Engineer: This site on mL67 (Mhr1), a large ribosomal subunit protein from Schizosaccharomyces pombe, mixes acidic and basic side chains with tyrosine rings and exposed backbone. How does an antibody Fv satisfy so many polar groups and still fit closely?

The target sequence is: MLEKNKYLYIFRHIQTNQVLLSQGNVLKKTALFQLPYPLQKPVAPNGMRPAKLRKDHWVPLLKVEFPNESMFQSVFMQLLNYRKYRSVQPLTSDLLKLPIPVRRRKIMRQEVPNTIADLADILNKEKFPENSVRLQLSDKSDSEYADWPPSVQIDSEEIKLSRGFREKTTVDEAR

The starting Fv is: VH: QVTLKESGPTLVKPTQTLTLTCTFSGFSLYKYGVGVAWIRQPPGKALEWLAHIQWDDDKRYYPALKNRLTITKDTSKNQVVLTMTNMDPVDTATYYCARLRLYYSSGYFDYWGQGTLVTVSS VL: EIVLTQSPDFQSVTPKEKVTITCRASQSIKYYIHWYQQKPDQYPKLLIKYADRSFSGVPSRFSGSGSGTDFTLTINSLEAEDAATYYCQQYDAEPLTFGQGTKVEIK

Backbone model:
């Protein structure tokens, strides 16, 4: 039997704090379709090109291990839907008063806390067994953006890799 | 676990300055999109937002009370302080501190302190 | 400043019946409205955020709806523990404001 994916990987842009959701521990160029802009403006929906992926600009934010692939797929799709729903909502009146560059920066800076809050909201509504979902963060204080259900076990060890989730610890641990 | 607790005097005289301290735990004001607000409720009346302070030290005040209010934070002590000058009997209320969560520059209060009743009388 | 007007001010309702509370904004606030429950002698607790999104741990009998200027909080089957005052709150624009409250009693 082929091993089925049960891991969610989330990346953060080092400068803009934009967020990319990934099923793999390495970002693919197609993940850039999750971004509205400013990394790249689409020409048109049917002619849209993905932005250039600068892998040195994207660092791990968090990793989630689910009990099985079915639970992973459910949460992953819901998280994408939350993000899409958020992106098409009308902006507040106060935000609309701001110059476009300022407004855009405010929106992008909120993507990390908003994504973490969305993940927690989804997990709180799901009925997963206690301690069945393992959460690992690059910065453990980021868990403060949300309240986590009993199903979530927050790993005491932070993610140590600067550019991806793949570790060389397999070699080190074998020692 | 997020908690907030208000502390300060429960009785003040008219014209005096009220200083209230909110001490919180389970979160820090260093994180983006987090703030602490003060909200009051006169006995038997509705909630009234007074002020809030954000992680980036941005401060917002209810316009009609702006000249009487000062909000500050000490992030290292997990404290937020509200100062309200020239107290009047109409300011008698329960004062709450609450955690503000901001989402696209709009926000709600997900955790509240128990509140402290402040009575203003001679 | 945006005024939120709740209706009714007071309801006395038989257990297990449906409760409907409305909140009307003096101008469009899109979906930037939140609902709180305050039981007697307690601090407020968040129920619904962004018009229709339930906060963690809130019973499924509570739901919210609406957009623009007209919003509704619904309790599908009132429980005795739901006797409380309910507030709506907006932050589409400064200043942040609350509705005047709706008191719900049993019977």
């Amino acid at each position: 039997m082929l091993e089925k994916n049960k891991y969610l990987y989330i990346f953060r842009h080092i400068q803009t704090n934009q967020v990319l959701l990934s099923q793999g521990n390495v970002l693919k160029k197609t993940a850039l379709f999750q971004l509205p802009y400013p990394l790249q403006k689409p020409v048109a929906p049917n002619g849209m090109r993905p932005a250039k992926l600068r892998k040195d600009h994207w660092v791990p934010l968090l990793k989630v291990e689910f009990p099985n692939e079915s639970m992973f797929q459910s949460v992953f799709m819901q998280l994408l839907n939350y993000r899409k729903y958020r992106s098409v909502q009308p902006l507040t009146s106060d935000l609309l008063k701001l110059p476009i560059p300022v407004r855009r920066r405010k929106i992008m800076r909120q993507e990390v806390p908003n994504t973490i809050a969305d993940l927690a909201d989804i997990l709180n509504k799901e009925k997963f067994p206690e301690n069945s979902v393992r959460l690992q963060l690059s910065d453990k204080s980021d868990s403060e953006y949300a309240d986590w259900p009993p199903s979530v076990q927050i790993d005491s060890e932070e993610i140590k890799l600067s550019r991806g989730f793949r570790e060389k610890t397999t070699v080190d641990e074998a020692r | 676990q997020v908690t907030l607790k208000e502390s300060g005097p429960t009785l003040v005289k008219p014209t005096q300055t009220l200083t209230l301290t909110c001490t919180f735990s389970g979160f820090s004001l260093y994180k983006y999109g987090v703030g602490v607000a003060w909200i009051r409720q006169p006995p038997g009346k509705a909630l009234e937002w007074l002020a809030h302070i954000q992680w980036d030290d941005d401060k917002r005040y209810y316009p009609a009370l702006k000249n009487r209010l000062t909000i500050t934070k000490d992030t290292s002590k997990n404290q937020v302080v509200l100062t309200m000058t020239n107290m009047d009997p109409v300011d008698t209320a329960t004062y709450y501190c609450a955690r503000l969560r901001l989402y696209y520059s709009s926000g709600y209060f997900d955790y509240w302190g128990q509140g402290t009743l402040v009575t203003v009388s001679s | 400043e945006i005024v939120l007007t709740q209706s009714p001010d007071f309801q006395s309702v038989t257990p297990k019946e449906k409760v409907t509370i409305t909140c009307r904004a003096s101008q469009s606030i899109k979906y930037y409205i939140h609902w709180y429950q305050q039981k007697p002698d307690q601090y407020p607790k968040l129920l619904i955020k962004y018009a229709d999104r339930s906060f963690s741990g809130v019973p499924s009998r509570f739901s919210g709806s609406g957009s623009g200027t007209d919003f509704t909080l619904t309790i599908n089957s009132l429980e005795a523990e739901d006797a409380a005052t309910y507030y709506c709150q907006q932050y589409d624009a400064e200043p942040l404001t609350f509705g005047q409250g709706t008191k719900v009693e049993i019977k």

Analyst: All structures and binding effects here are computed, and none of these antibodies has been made or measured. Numbering is sequential along each chain. At the start, the heavy chain lies mainly against the target's acidic stretch from D139 to D147, while the light chain follows target residues Q89 to D94.

Engineer: Where does heavy-chain S28Y belong: stronger binder, weaker binder, or no change?

Analyst: Weaker binder, as predicted. This CDR-H1 serine hydrogen-bonds to target E144 through both backbone and side chain, whereas tyrosine finds no lasting partner. The antibody shifts, and heavy-chain Y32 and R101 lose their hydrogen bonds to target Y145. The ring may be too bulky for the original arrangement.

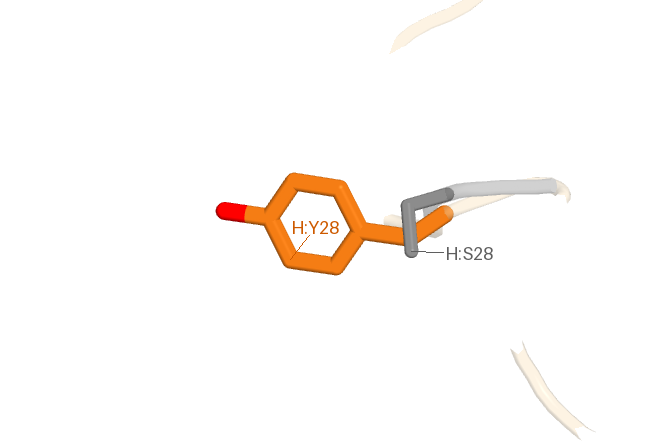
Heavy-chain S28Y, with the old binder overlaid on the new pose, shows the old side chain in gray and the new in orange, with no target residue (otherwise blue) near enough to draw. Only one of the repeated predictions is pictured each time, with dashes for its possible hydrogen bonds; the text counts only contacts that most of the models share.

Engineer: Tell me whether the light-chain K30T design gains or loses affinity.

Analyst: It loses a great deal of predicted affinity. The CDR-L1 lysine rests against target P90 and hydrogen-bonds to target S93. With threonine, the antibody has no reliable placement, so contacts cannot explain the loss.

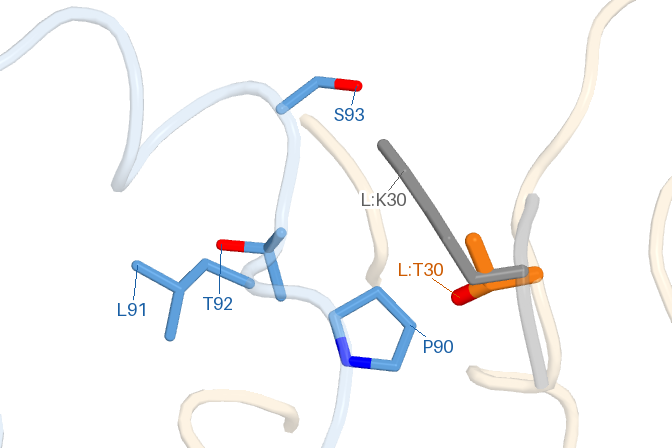
Light-chain K30T is shown beside target P90, L91, T92 and S93.

Engineer: If light-chain Y32N were the only difference from the current lead, would binding remain the same?

Analyst: No, it would be expected to fall sharply. This CDR-L1 tyrosine hydrogen-bonds to the backbone of target P90 and lies against L91 and T92. The asparagine design's pose is uncertain, but a short amide probably cannot supply the ring's reach and surface.

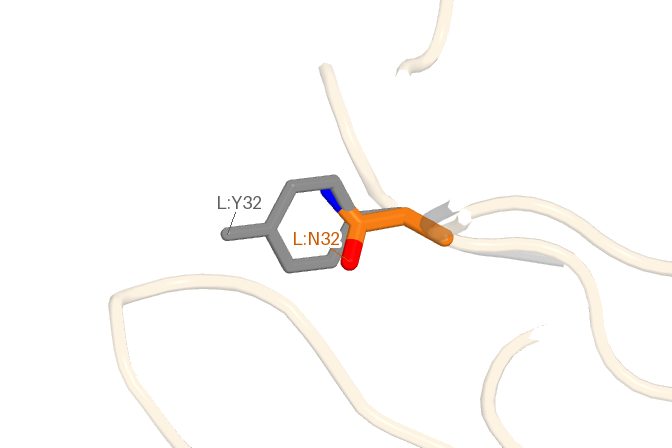
Light-chain Y32N is shown with the old binder overlaid on the new pose and no target residue close enough to draw.

Engineer: How's binding affected by light-chain K30A?

Analyst: It isn't, really, in the prediction. Alanine still touches target P90 but gives up the hydrogen bond to S93, while small contacts come and go elsewhere. That suggests lysine's charge and length are dispensable. The starting design remains the current lead.

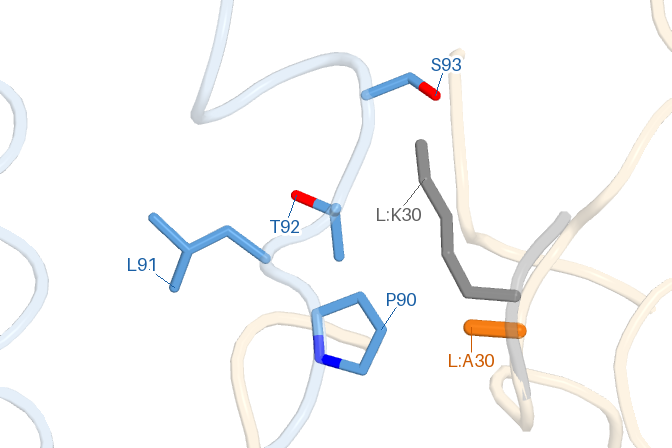
Light-chain K30A is shown with target P90 through S93.

Engineer: Is light-chain K30G predicted to strengthen or weaken binding?

Analyst: Predicted to strengthen it, making this the current lead. Glycine loses the bond to target S93 and only grazes P90. However, light-chain Y31 trades target P90 for Y85, and light-chain R53 gains contact with target Y82 and a salt bridge to D118. Glycine may let the loop settle differently. A backbone effect would also fit alanine being tolerated and branched threonine faring badly.

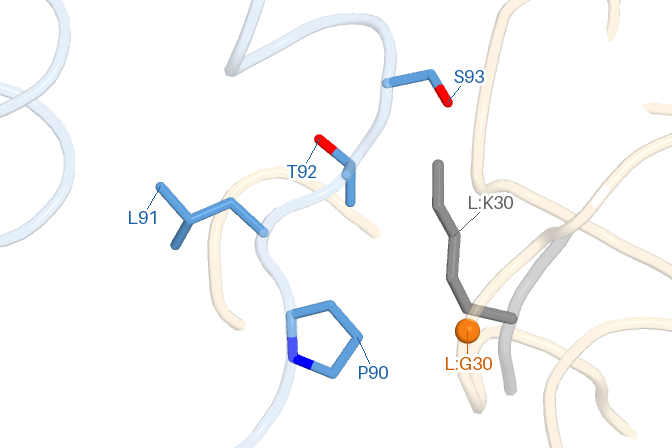
Light-chain K30G is shown next to target P90, L91, T92 and S93.

Engineer: Is heavy-chain Y104E an upgrade?

Analyst: Yes, a large predicted upgrade, and it is carried forward. The CDR-H3 tyrosine touches target R86 and I107, hydrogen-bonding to R86 and, through its backbone, to Q110. Glutamate forms a salt bridge with R86 and bonds to target N114 through both side chain and backbone. The gain could come from pairing charges, or from removing a bulky ring so the loop fits against N114.

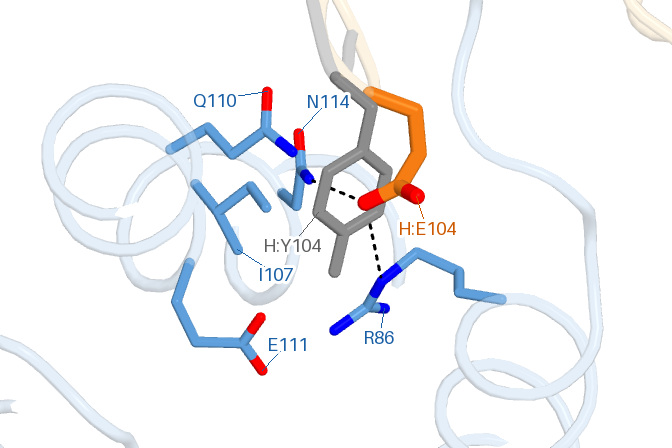
Heavy-chain Y104E is shown among target R86, I107, Q110, E111 and N114.

Engineer: Sort light-chain R53S into a bin: stronger, weaker, or unchanged.

Analyst: Weaker, by prediction. In the current lead, this CDR-L2 arginine leans on target Y82. Serine exchanges that for a hydrogen bond to target K125, which apparently does not repay the lost contact. Heavy-chain R101 also loses its salt bridge to target D147, so the cause may not be purely local.

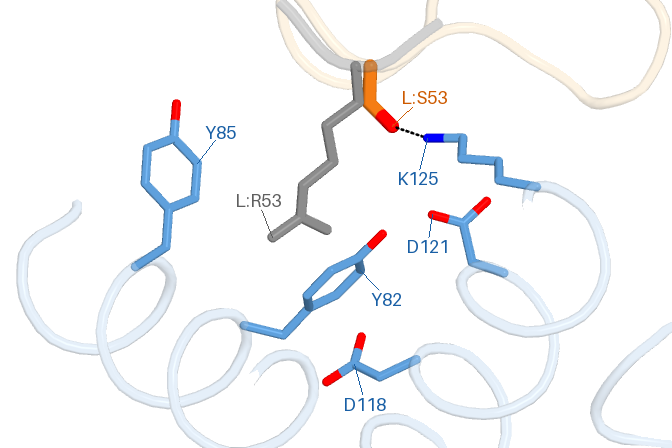
Light-chain R53S is shown with target Y82, Y85, D118, D121 and K125.

Engineer: Does the heavy-chain R99N design gain or lose affinity?

Analyst: Its computed affinity drops steeply. This CDR-H3 arginine forms a salt bridge with target D147, and the asparagine design has no dependable pose. A short, neutral side chain is plausibly a poor substitute opposite that acidic stretch.

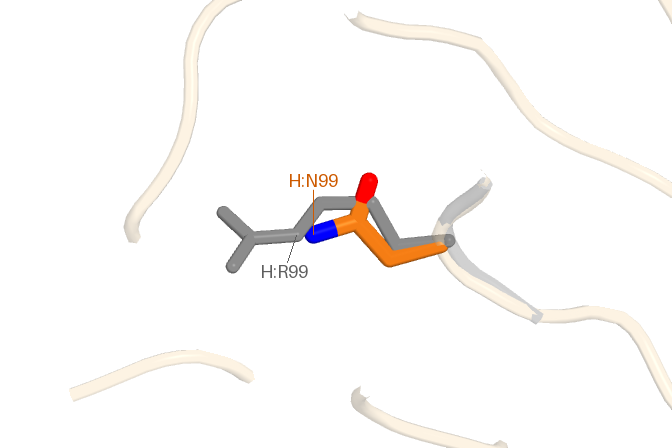
Heavy-chain R99N is shown with the old binder laid over the new pose and no target residue within drawing range.

Engineer: With light-chain D52M as the only replacement, would binding stay the same?

Analyst: Yes, modelled binding stays about the same. Aspartate and methionine both merely brush target Y85 from CDR-L2, probably too lightly for their chemistry to matter. Elsewhere, the backbone of heavy-chain E104 switches its hydrogen bond from target N114 to Q110. The current lead keeps aspartate.

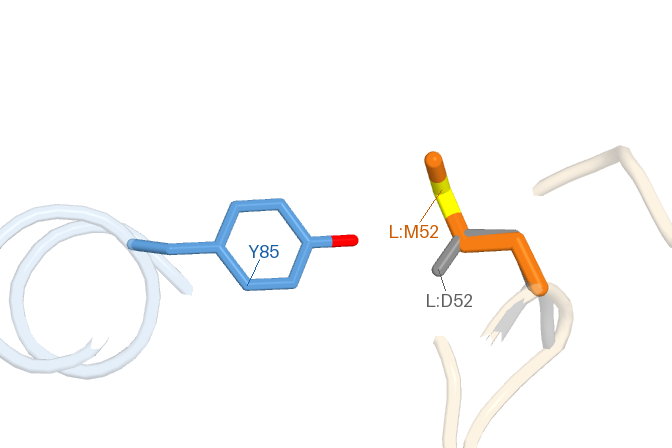
Light-chain D52M is shown beside target Y85.

Engineer: How does light-chain R53N affect binding?

Analyst: Positively, though the predicted gain is slight, and it joins the current lead. Asparagine gives up arginine's contact with target Y82 and hydrogen-bonds to target D121 and K125. An amide can donate to an acid while accepting from a lysine. That bridging may be why it fares better than serine, which reaches only K125.

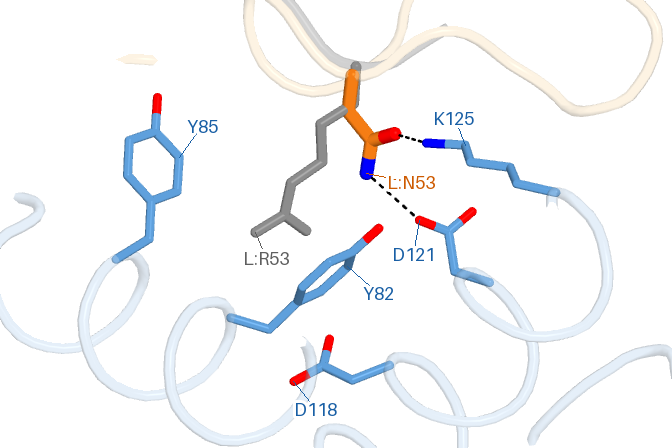
Light-chain R53N is shown among target Y82, Y85, D118, D121 and K125.

Engineer: Is heavy-chain E104S predicted to strengthen or weaken binding?

Analyst: Neither; predicted binding stays about the same. Serine keeps the backbone hydrogen bond to target N114 but loses the side-chain bond and the salt bridge to target R86. So glutamate's advantage over tyrosine probably owes more to shedding the ring than to adding charge. Glutamate stays in the current lead.

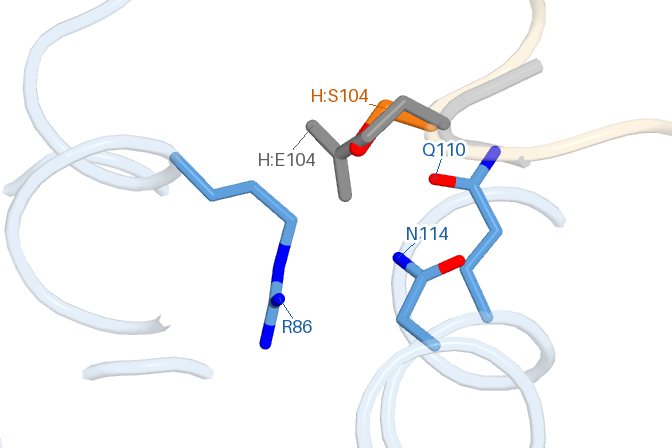
Heavy-chain E104S is shown with target R86, Q110 and N114.

Engineer: Is light-chain D92R an upgrade?

Analyst: No, a severe predicted downgrade. This CDR-L3 aspartate nestles against target T92 and S93, hydrogen-bonds to the side chain and backbone of S93, and pairs its own backbone with that of S93 and D94. Arginine yields no trustworthy pose. Its long, positive side chain likely cannot fit there or accept hydrogen bonds as aspartate does.

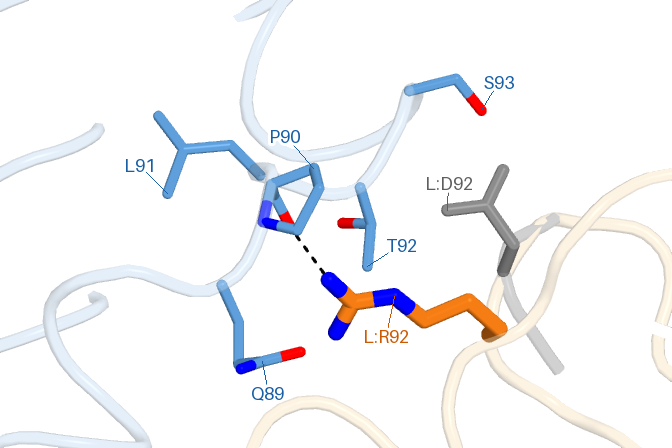
Light-chain D92R is shown alongside target Q89 through S93.

Engineer: Which bin takes heavy-chain R101H: stronger, weaker, or no change?

Analyst: Weaker, as modelled. Histidine preserves this CDR-H3 position's hydrogen bond to the backbone of target Y145 but loses the salt bridge to D147. Heavy-chain R99 loses its bridge to D147 too. New CDR-H1 contacts apparently fail to compensate, which again points to a need for positive charge here.

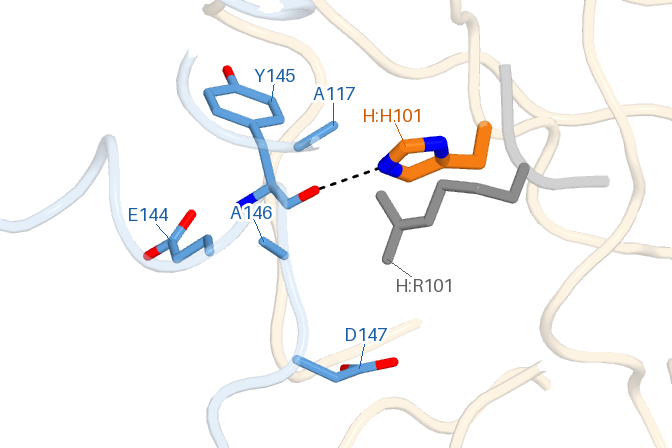
Heavy-chain R101H is shown with target A117, E144, Y145, A146 and D147.

Engineer: Tell me whether light-chain Y32S, D92H and A93N together gain or lose affinity.

Analyst: They lose heavily in predicted affinity. Serine gives up tyrosine's hold on target P90 to T92 and scarcely reaches Q89. Histidine touches target P90 and T92 but lacks aspartate's hydrogen bonds. Asparagine adds hydrogen bonds to target S93, which alanine only skims. The antibody shifts, breaking heavy-chain salt bridges to target D142 and D147. No single replacement can be blamed, though the loss agrees with the earlier sensitivity of light-chain positions 32 and 92.

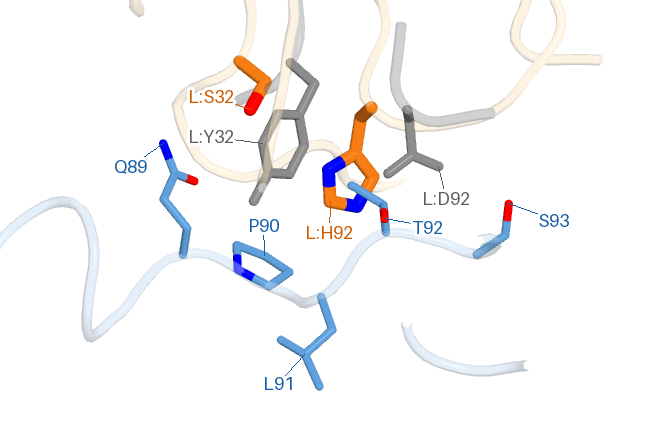
Light-chain D92H and Y32S are shown with target Q89, P90, L91, T92 and S93.

Engineer: Which design ranks best overall?

Analyst: The one carrying light-chain K30G, heavy-chain Y104E and light-chain R53N. It is predicted to bind far better than the start, with a confidently modelled interface.

Its sequence is: VH: QVTLKESGPTLVKPTQTLTLTCTFSGFSLYKYGVGVAWIRQPPGKALEWLAHIQWDDDKRYYPALKNRLTITKDTSKNQVVLTMTNMDPVDTATYYCARLRLYESSGYFDYWGQGTLVTVSS VL: EIVLTQSPDFQSVTPKEKVTITCRASQSIGYYIHWYQQKPDQYPKLLIKYADNSFSGVPSRFSGSGSGTDFTLTINSLEAEDAATYYCQQYDAEPLTFGQGTKVEIK

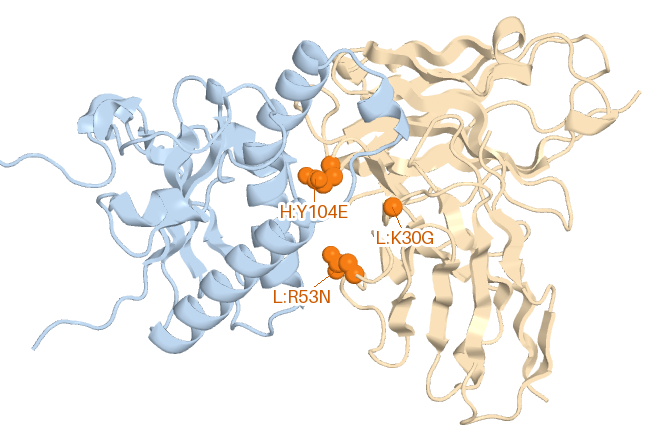
The whole final complex is shown with the target in pale blue, the binder in pale orange, and side chains that differ from the start as orange spheres.

Engineer: What does this target want from a binder?

Analyst: Along target P90 to D94, the predictions favor light-chain Y32, a ring with a hydroxyl that reaches the backbone, and light-chain D92, a compact hydrogen-bond acceptor. Opposite target D147, they favor long, positive side chains at heavy-chain R99 and R101.

Around those anchors, they prefer glycine at light-chain 30, glutamate or serine at heavy-chain 104 and, slightly, an amide at light-chain 53 to span target D121 and K125. Light-chain 52 tolerates either aspartate or methionine.

They argue against tyrosine at heavy-chain 28 or 104, threonine at light-chain 30, serine at light-chain 53, shrinking light-chain Y32, reversing the charge of light-chain D92, and removing either arginine that faces target D147.